Designing a nanobody against the conjugal transfer protein TrbM

The target was the bacterial conjugal transfer protein TrbM, in this sequence: MKNTVITAVLLCAFAAGTAHAEEKADPNDPCVMVLCLAGKLDGSSPVECDPMYKSFMSIRKKNKHGFLPNHTADARKKKLNECPAADAGTVNKIISSFGRLKSF

The starting nanobody, numbered sequentially along its chain, was: QVQLVESGGGLVQAGASLRLSCAASGSFADARNAIPGWYRQAPGKQRELVAAISDISPGTNYADSVKGRFTISRDRAKNMVYLQMNSLKPEDTAVYYCNFLALRKYRFSNSWGQGTQVTVSS

Computed backbone of the complex, before any changes:
């Protein structure tokens, strides 16, 4: 009996048709965000990623004098680094290209 | 859709080696933007990252507890991801899961294998 057997035990009633363990994409999931943004660097921007682009861009730092590009990039980098599967090189490329932007 | 089939688990003695394999099926031509990884879950613990390898830039990420002992690799031609596990310890006992977080042409997927048991006896 598997403890994370979302696939093994739970298939009894309906398992056969959808045995693959796919999960719905959460726009705030840092791993989904990394993959969508990395794809954008390569010119791949499927509409399924639009909520993830919006979620990334909604991370903004400002003070009474306006938008803070460097603080924004730091906050966005922190968010992407929450993904356990993301490597530093991938995150750094994303932040170098998009981390200081007000919008796409 | 990507299907993941894991193999290579088993019962081994401390100090031994194992090689886990993860075969990804389906259209692999669209999987150029993927972050394959191995996770594990020991009894009473949460699932944790073991190793990941990024397609987007050459890079690997390892849990501190496995650095220097485990190596993740990928064979894109065969659509395989491997975890070479050397110098195994009883603390490595867990169910190991392959994960493909992939951006395909028109959709995003987060796929998990069913898991393979690794048991390391002292």

The structures and outcomes that follow are a model's predictions, plausible but never measured.

The first step made two edits in the binder's CDR3, L101M and L103F, and was predicted to be neutral. M101 kept the leucine's contact with target C31 and added L35, while F103 extended from target L35 and P46 to C36 and C49. Touching more residues brought no net advantage, and the starting design remained the baseline, the best design so far.

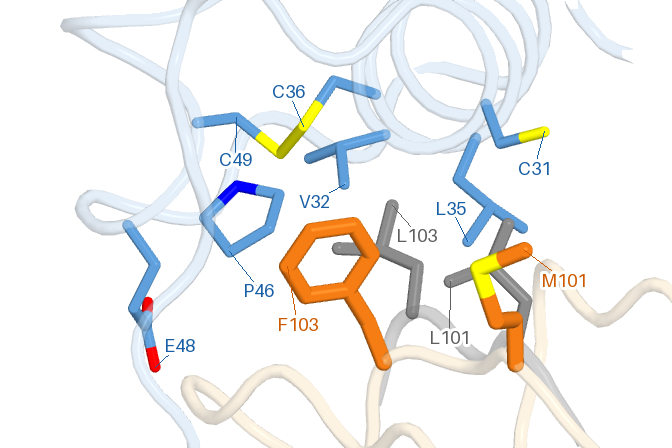
L101M and L103F near target C31, L35, C36 and P46, with old side chains gray, new ones orange and target residues blue. Dashes in these pictures mark polar contacts in a single prediction; some don't hold up in repeat predictions, and the text doesn't count them.

The second step paired S54L in CDR2 with R107Y in CDR3, and predicted binding was much stronger. S54 had only grazed target D87 and T90, whereas leucine rested against T90. Position 107 gave up its backbone hydrogen bond to target E48, but the binder moved and drew CDR1 in: R32 met target P46, and N33 hydrogen-bonded to the backbone of target L35. Better nonpolar packing at 54 may have contributed, though neither edit was tested alone. Both entered the baseline.

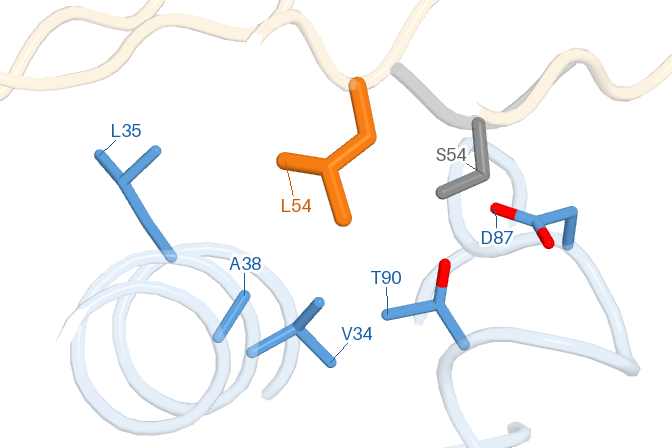
S54L beside target V34, L35, A38, D87 and T90.

With L54T and G59R in CDR2 and S109N in CDR3, computed binding went down sharply. The shorter threonine only brushed target T90, R59 stayed at the fringe of target D87, and position 109 still had no steady partner. Binder R32 lost its contact and N33 its hydrogen bond. Poorer packing at 54 was a plausible cause, and the edits were discarded.

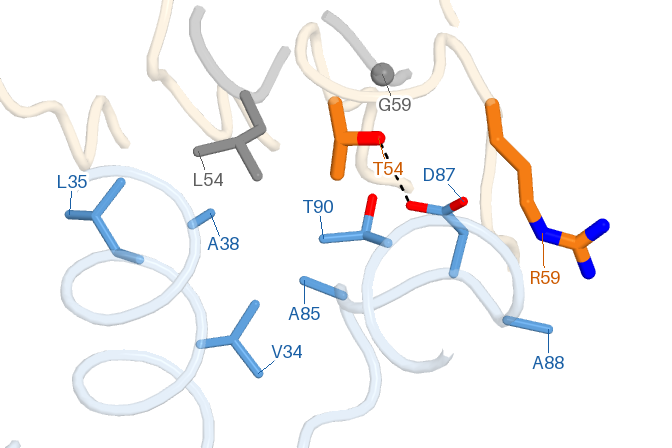
L54T and G59R near target A85, D87 and T90.

The fourth step, A52D and N61S in CDR2 with Y106R in CDR3, was disfavored by the calculation. A52 had sat against target A85, a nonpolar neighbor with little to offer a charged aspartate. N61 had hydrogen-bonded to the target backbone at P84 and A86; serine bonded at A85 instead. R106 made only glancing contacts, and the binder adopted a different orientation. The baseline stood.

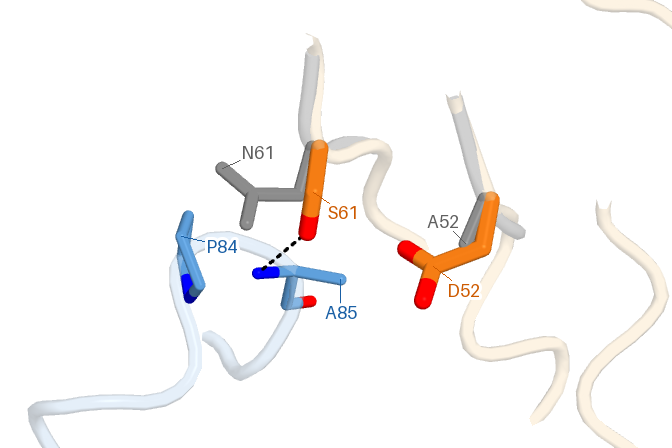
A52D and N61S beside target P84 and A85, with the old binder overlaid on the new pose.

Two CDR2 edits, L54R and T60S, were predicted to be very harmful. Arginine barely reached target A38 and T90, and S60 lost a faint contact with target D87. Binder I56 also left target A38, and CDR1 loosened. A charged group probably suited the largely nonpolar surroundings of position 54 poorly. Neither edit was kept.

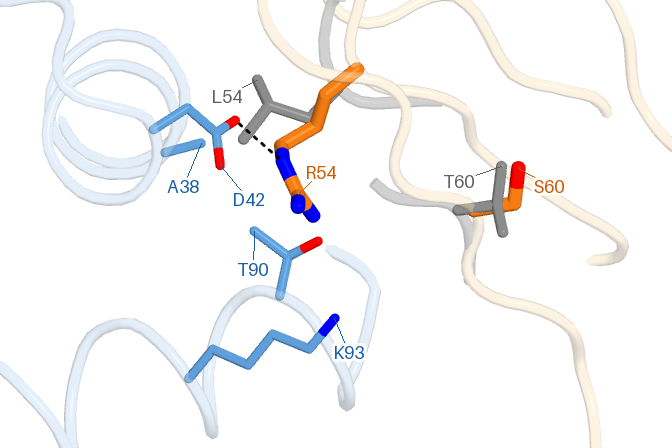
L54R and T60S near target A38, D42, T90 and K93, with the old binder overlaid on the new pose.

The sixth step combined I56V and G59H in CDR2 with Y106H in CDR3, and predicted binding was far weaker. The smaller valine held target A38 but no longer reached D42. H59 gained contact with target D87, while H106 stayed marginal. Binder N33 and N61 lost hydrogen bonds to the target backbone, which may have outweighed that gain. The baseline was unchanged.

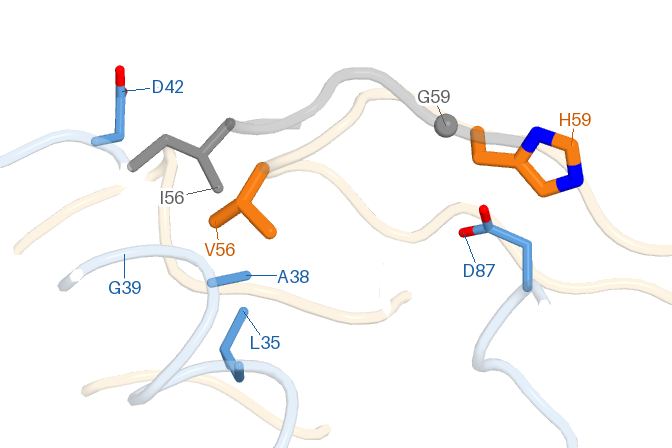
I56V and G59H with target A38, G39, D42 and D87.

Next came A52V, L54I and S57A, all in CDR2, a set strongly disfavored by the calculation. V52 and I54 retained their respective target partners, A85 and T90. Alanine lacked the hydroxyl with which S57 had hydrogen-bonded to target T90, although it lay against that residue and its backbone bonded to target K93. These modest changes did not readily explain so large a loss. The set was dropped.

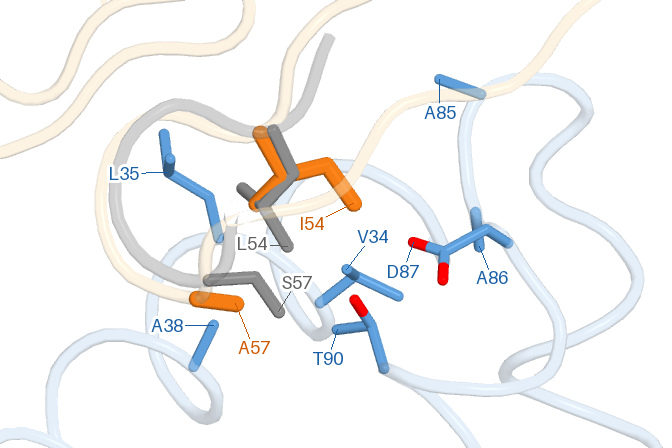
L54I and S57A near target V34, A38, A85 and T90.

The CDR3 edits S109T and N110G were predicted to be highly deleterious. T109 gained a hydrogen bond to the backbone of target A21, but G110 lost the asparagine's contact with target V5, and binder L103 came away from target L35 and C49. Glycine may have made the base of the loop too flexible. Neither edit went forward.

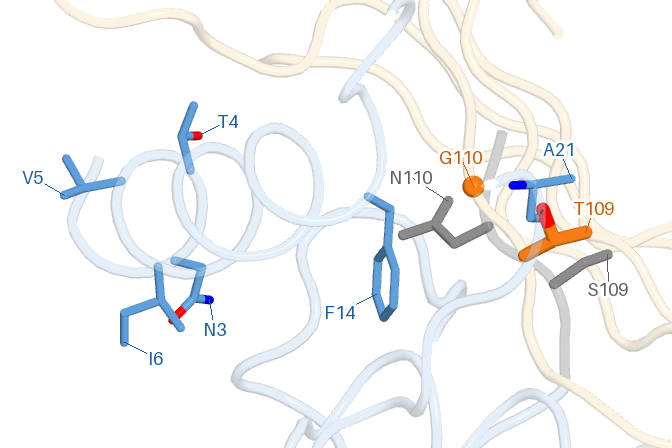
S109T and N110G near target V5, F14 and A21.

The ninth step introduced L54F in CDR2 with Y106L and F108K in CDR3, and computed binding went down steeply. F54 reached more of the target, and L106 formed a backbone hydrogen bond with target A25. However, F108 had occupied a largely hydrophobic patch including target V32, L35, C36 and M52, which lysine abandoned for salt bridges with target E23 and D29. The new contacts apparently could not replace the aromatic packing, and the baseline was retained.

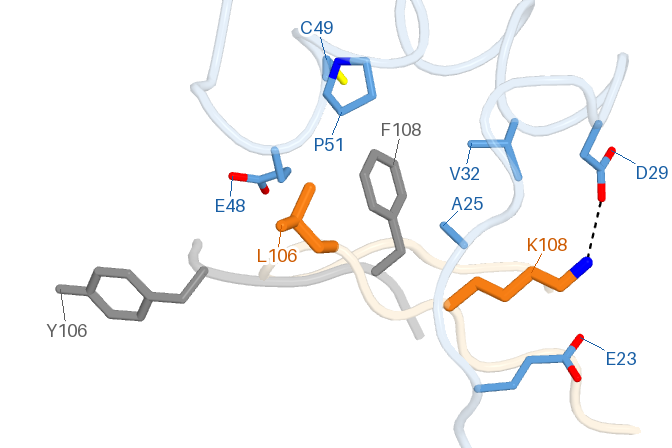
Y106L and F108K with target E23, A25, D29, V32 and E48.

Predicted binding was much weaker after L101W and N110S in CDR3. Leucine had fitted against target C31, V32 and L35; tryptophan kept only C31 of these and met D29. S110 found no steady partner, and binder F108 lost target C36 and E48. The bulky indole may have displaced the loop. Both edits were set aside.

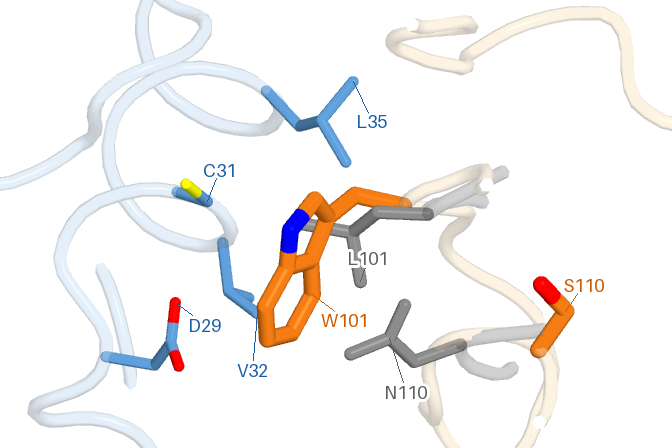
L101W and N110S with target D29, C31, V32 and L35, the old binder overlaid on the new pose.

The eleventh step, I56L in CDR2 with F108L in CDR3, was predicted to be very harmful. L56 only skimmed target A38 and D42, where isoleucine had made firm contact. L108 formed a backbone hydrogen bond with target A25, but of the phenylalanine's broad packing it retained only target M52. Hydrophobic character alone seemed insufficient without a matching shape, and the baseline stayed.

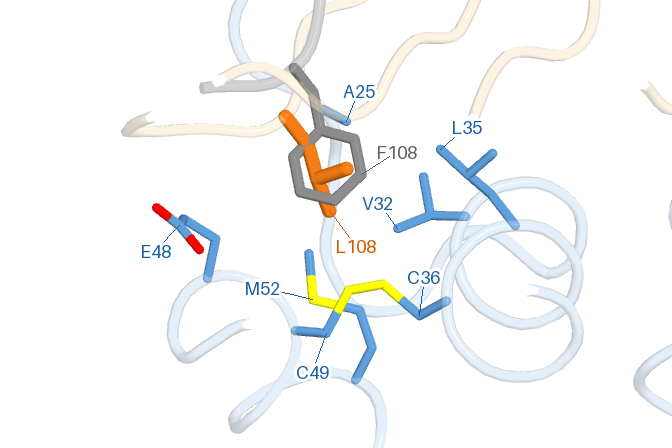
F108L among target A25, V32, L35, C36 and M52.

When I56L was paired instead with its CDR2 neighbor T60S, computed binding again went down sharply. L56 lost target A38 and scarcely reached D42, while position 60 remained at the edge of target D87. The contacts suggested that isoleucine's branching mattered, although an effect of T60S could not be excluded. The pair was rejected.

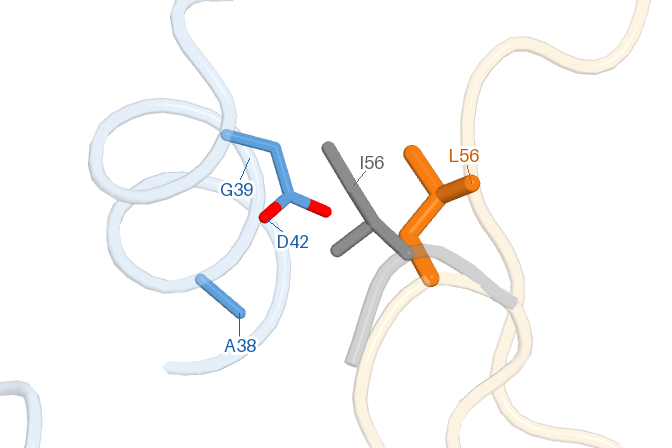
I56L beside target A38, G39 and D42.

K105G and F108Y, both in CDR3, were strongly disfavored by the calculation. Position 105 hardly met the target in either form. Y108 kept target A25 and V32 but moved toward E23 and K24, leaving L35, C36, E48 and M52. Either the added hydroxyl or the flexible glycine could have rearranged the loop. The baseline did not change.

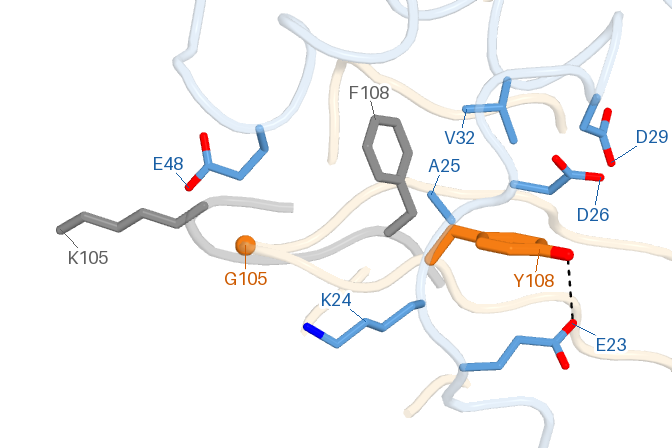
K105G and F108Y near target E23, K24, A25, V32 and E48.

The fourteenth step made A34S in CDR1 and L54A and S57D in CDR2, and was predicted to be highly deleterious. Binder position 34 remained peripheral. D57 traded the serine's hydrogen bond to target T90 for a salt bridge with K93, while A54 barely reached target T90. The charge pair seemingly failed to make up for the lost grip there, and the edits were dropped.

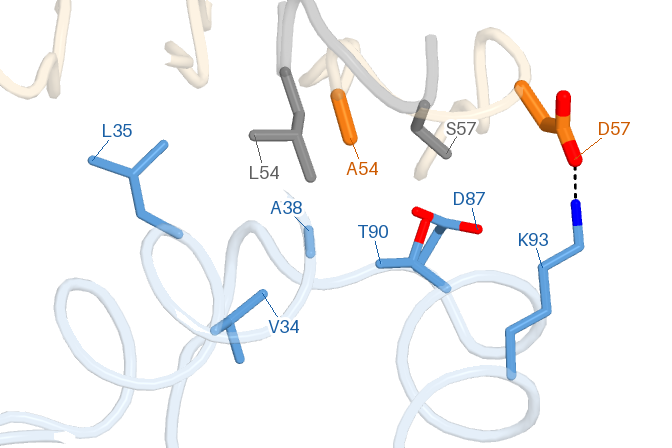
L54A and S57D with target A38, D87, T90 and K93.

One edit in each CDR, N33S, I56L and N110Q, left predicted binding far weaker. S33 lost the asparagine's packing and hydrogen bond at target L35, L56 again sat loosely, and Q110 only brushed target H20 and A21. Binder R104 gained a salt bridge to target E22, but binder L101 lost target L35. Thinner coverage around that target leucine was a likely cost, and the baseline held.

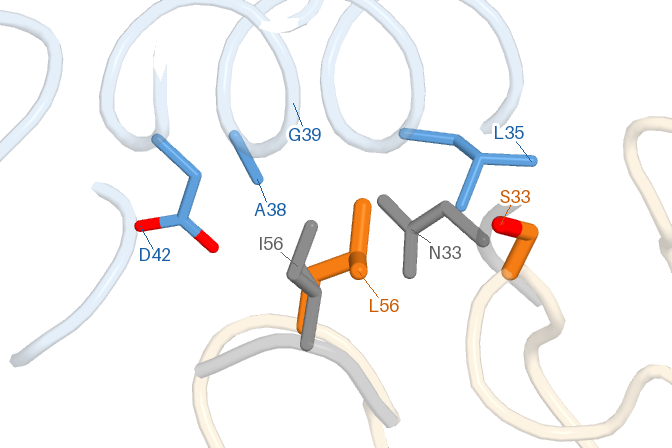
N33S and I56L near target L35, A38, G39 and D42.

The sixteenth step, N33Y in CDR1 with Y106G in CDR3, was predicted to be beneficial. Where asparagine had engaged only target L35, tyrosine spread across L35, G39, S44 and P46 and hydrogen-bonded to S44. G106 replaced a barely engaged side chain, and its backbone bonded to target E48. The ring probably covered surface that asparagine could not reach, while glycine may have let CDR3 settle closer. Despite some contacts lost elsewhere, this design became the baseline.

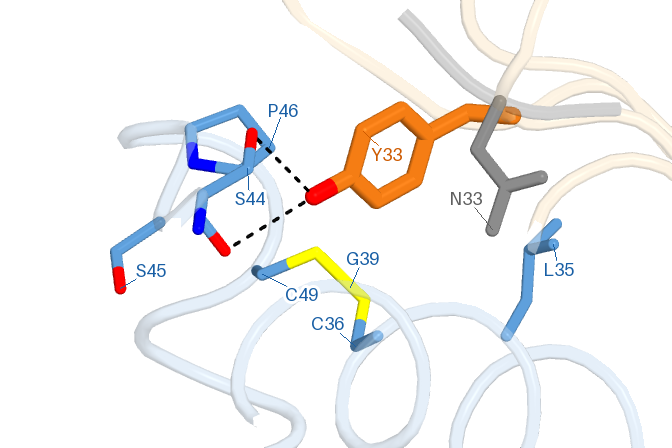
N33Y with target L35, G39, S44 and P46.

With I35F in CDR1 and L101W and F108Y in CDR3, computed binding went down. Binder F35 exchanged target C31 for V34 and A85, W101 added target D29, and Y108 this time kept the phenylalanine's contacts and added target M52. Binder L54, however, lost target V34 and L35, suggesting that the larger rings crowded a surface already well filled. None was carried forward.

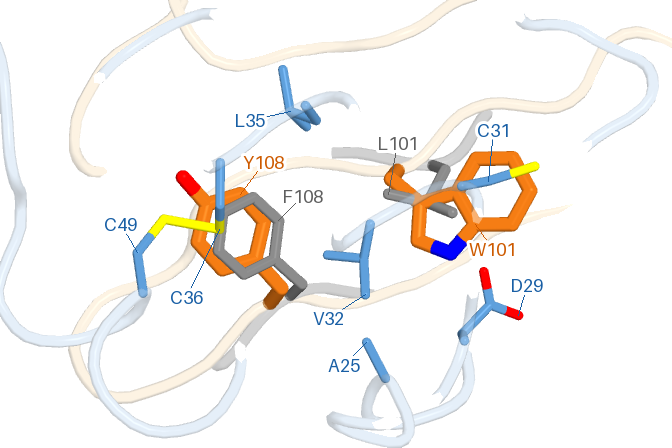
L101W and F108Y among target D29, C31, V32, L35 and C36.

The combination of I35L in CDR1, L54P in CDR2 and S109T in CDR3 was predicted to be harmful. The new leucine met target A85 instead of C31 and L35, and proline lost all the packing L54 had supplied. T109 still lay against target E22. Binder S57 also lost its hydrogen bond to target T90, perhaps because proline constrained the loop. The baseline was kept.

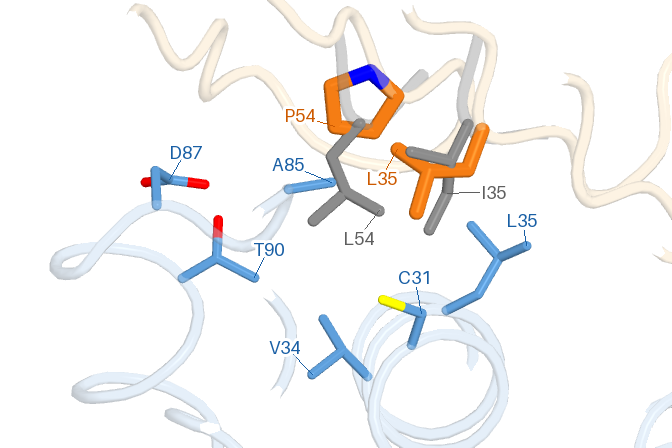
I35L and L54P near target C31, V34, L35, A85 and T90.

The nineteenth step joined Y33F in CDR1 to S57L and G59T in CDR2, and was favored by the calculation. F33 preserved the ring's packing without the hydrogen bonds to target S44, suggesting that the hydroxyl was dispensable. L57 gave up a hydrogen bond to target T90 but lay against both A38 and T90. T59 hydrogen-bonded to target D87 and T90, where glycine had offered almost nothing, and so may have taken over the serine's polar role. All three edits entered the baseline.

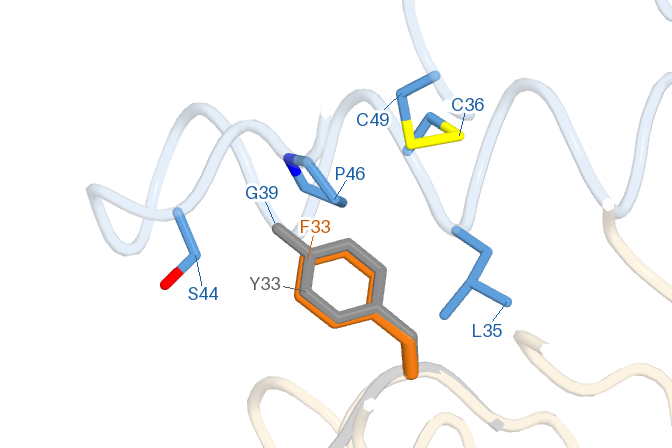
Y33F beside target L35, G39, S44 and P46, with the old binder overlaid on the new pose.

This design was the best overall, with predicted binding much stronger than at the start and a confidently modeled interface. It carried N33F, S54L, S57L, G59T, Y106G and R107Y: QVQLVESGGGLVQAGASLRLSCAASGSFADARFAIPGWYRQAPGKQRELVAAILDILPTTNYADSVKGRFTISRDRAKNMVYLQMNSLKPEDTAVYYCNFLALRKGYFSNSWGQGTQVTVSS

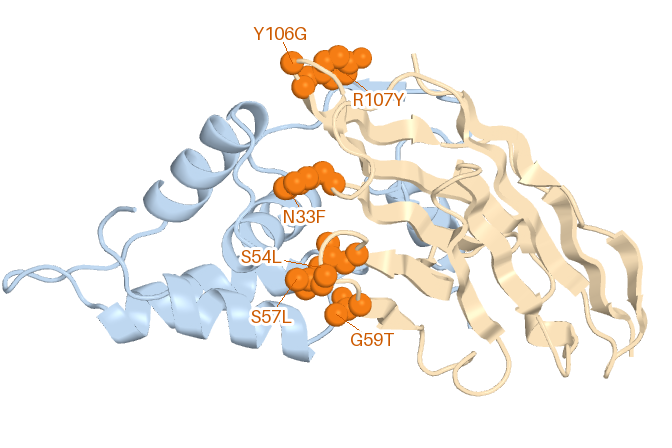
The final complex, with the target pale blue, the binder pale orange and side chains that differ from the start as orange spheres.

Against TrbM, the predictions favored a binder that surrounded target L35 and its helical neighbors with well-fitted nonpolar side chains. On the binder, that meant an aromatic ring at 33, phenylalanine at 108, isoleucine at 35 and 56, and leucine at 54, 57 and 101. Hydrogen bonds bordered this core: binder T59 reached target D87 and T90, binder N61 reached the backbone of target P84, and the backbone of binder G106 reached target E48. Binder F108, N110 and framework W112 paired backbone to backbone with target A25, E23 and A21, while binder R104, Y107 and S111 gathered around target E22.

Because edits came in groups, the preference at any one position remained an inference. The predictions nevertheless went against every design that replaced binder I35, L54, I56, F108 or N110, even conservatively, and against those with tryptophan at 101 or a charge at 52, 54, 57 or 108. They favored preserving the close fit of the nonpolar core and adding contacts at its rim over trading that fit for greater bulk or a new salt bridge.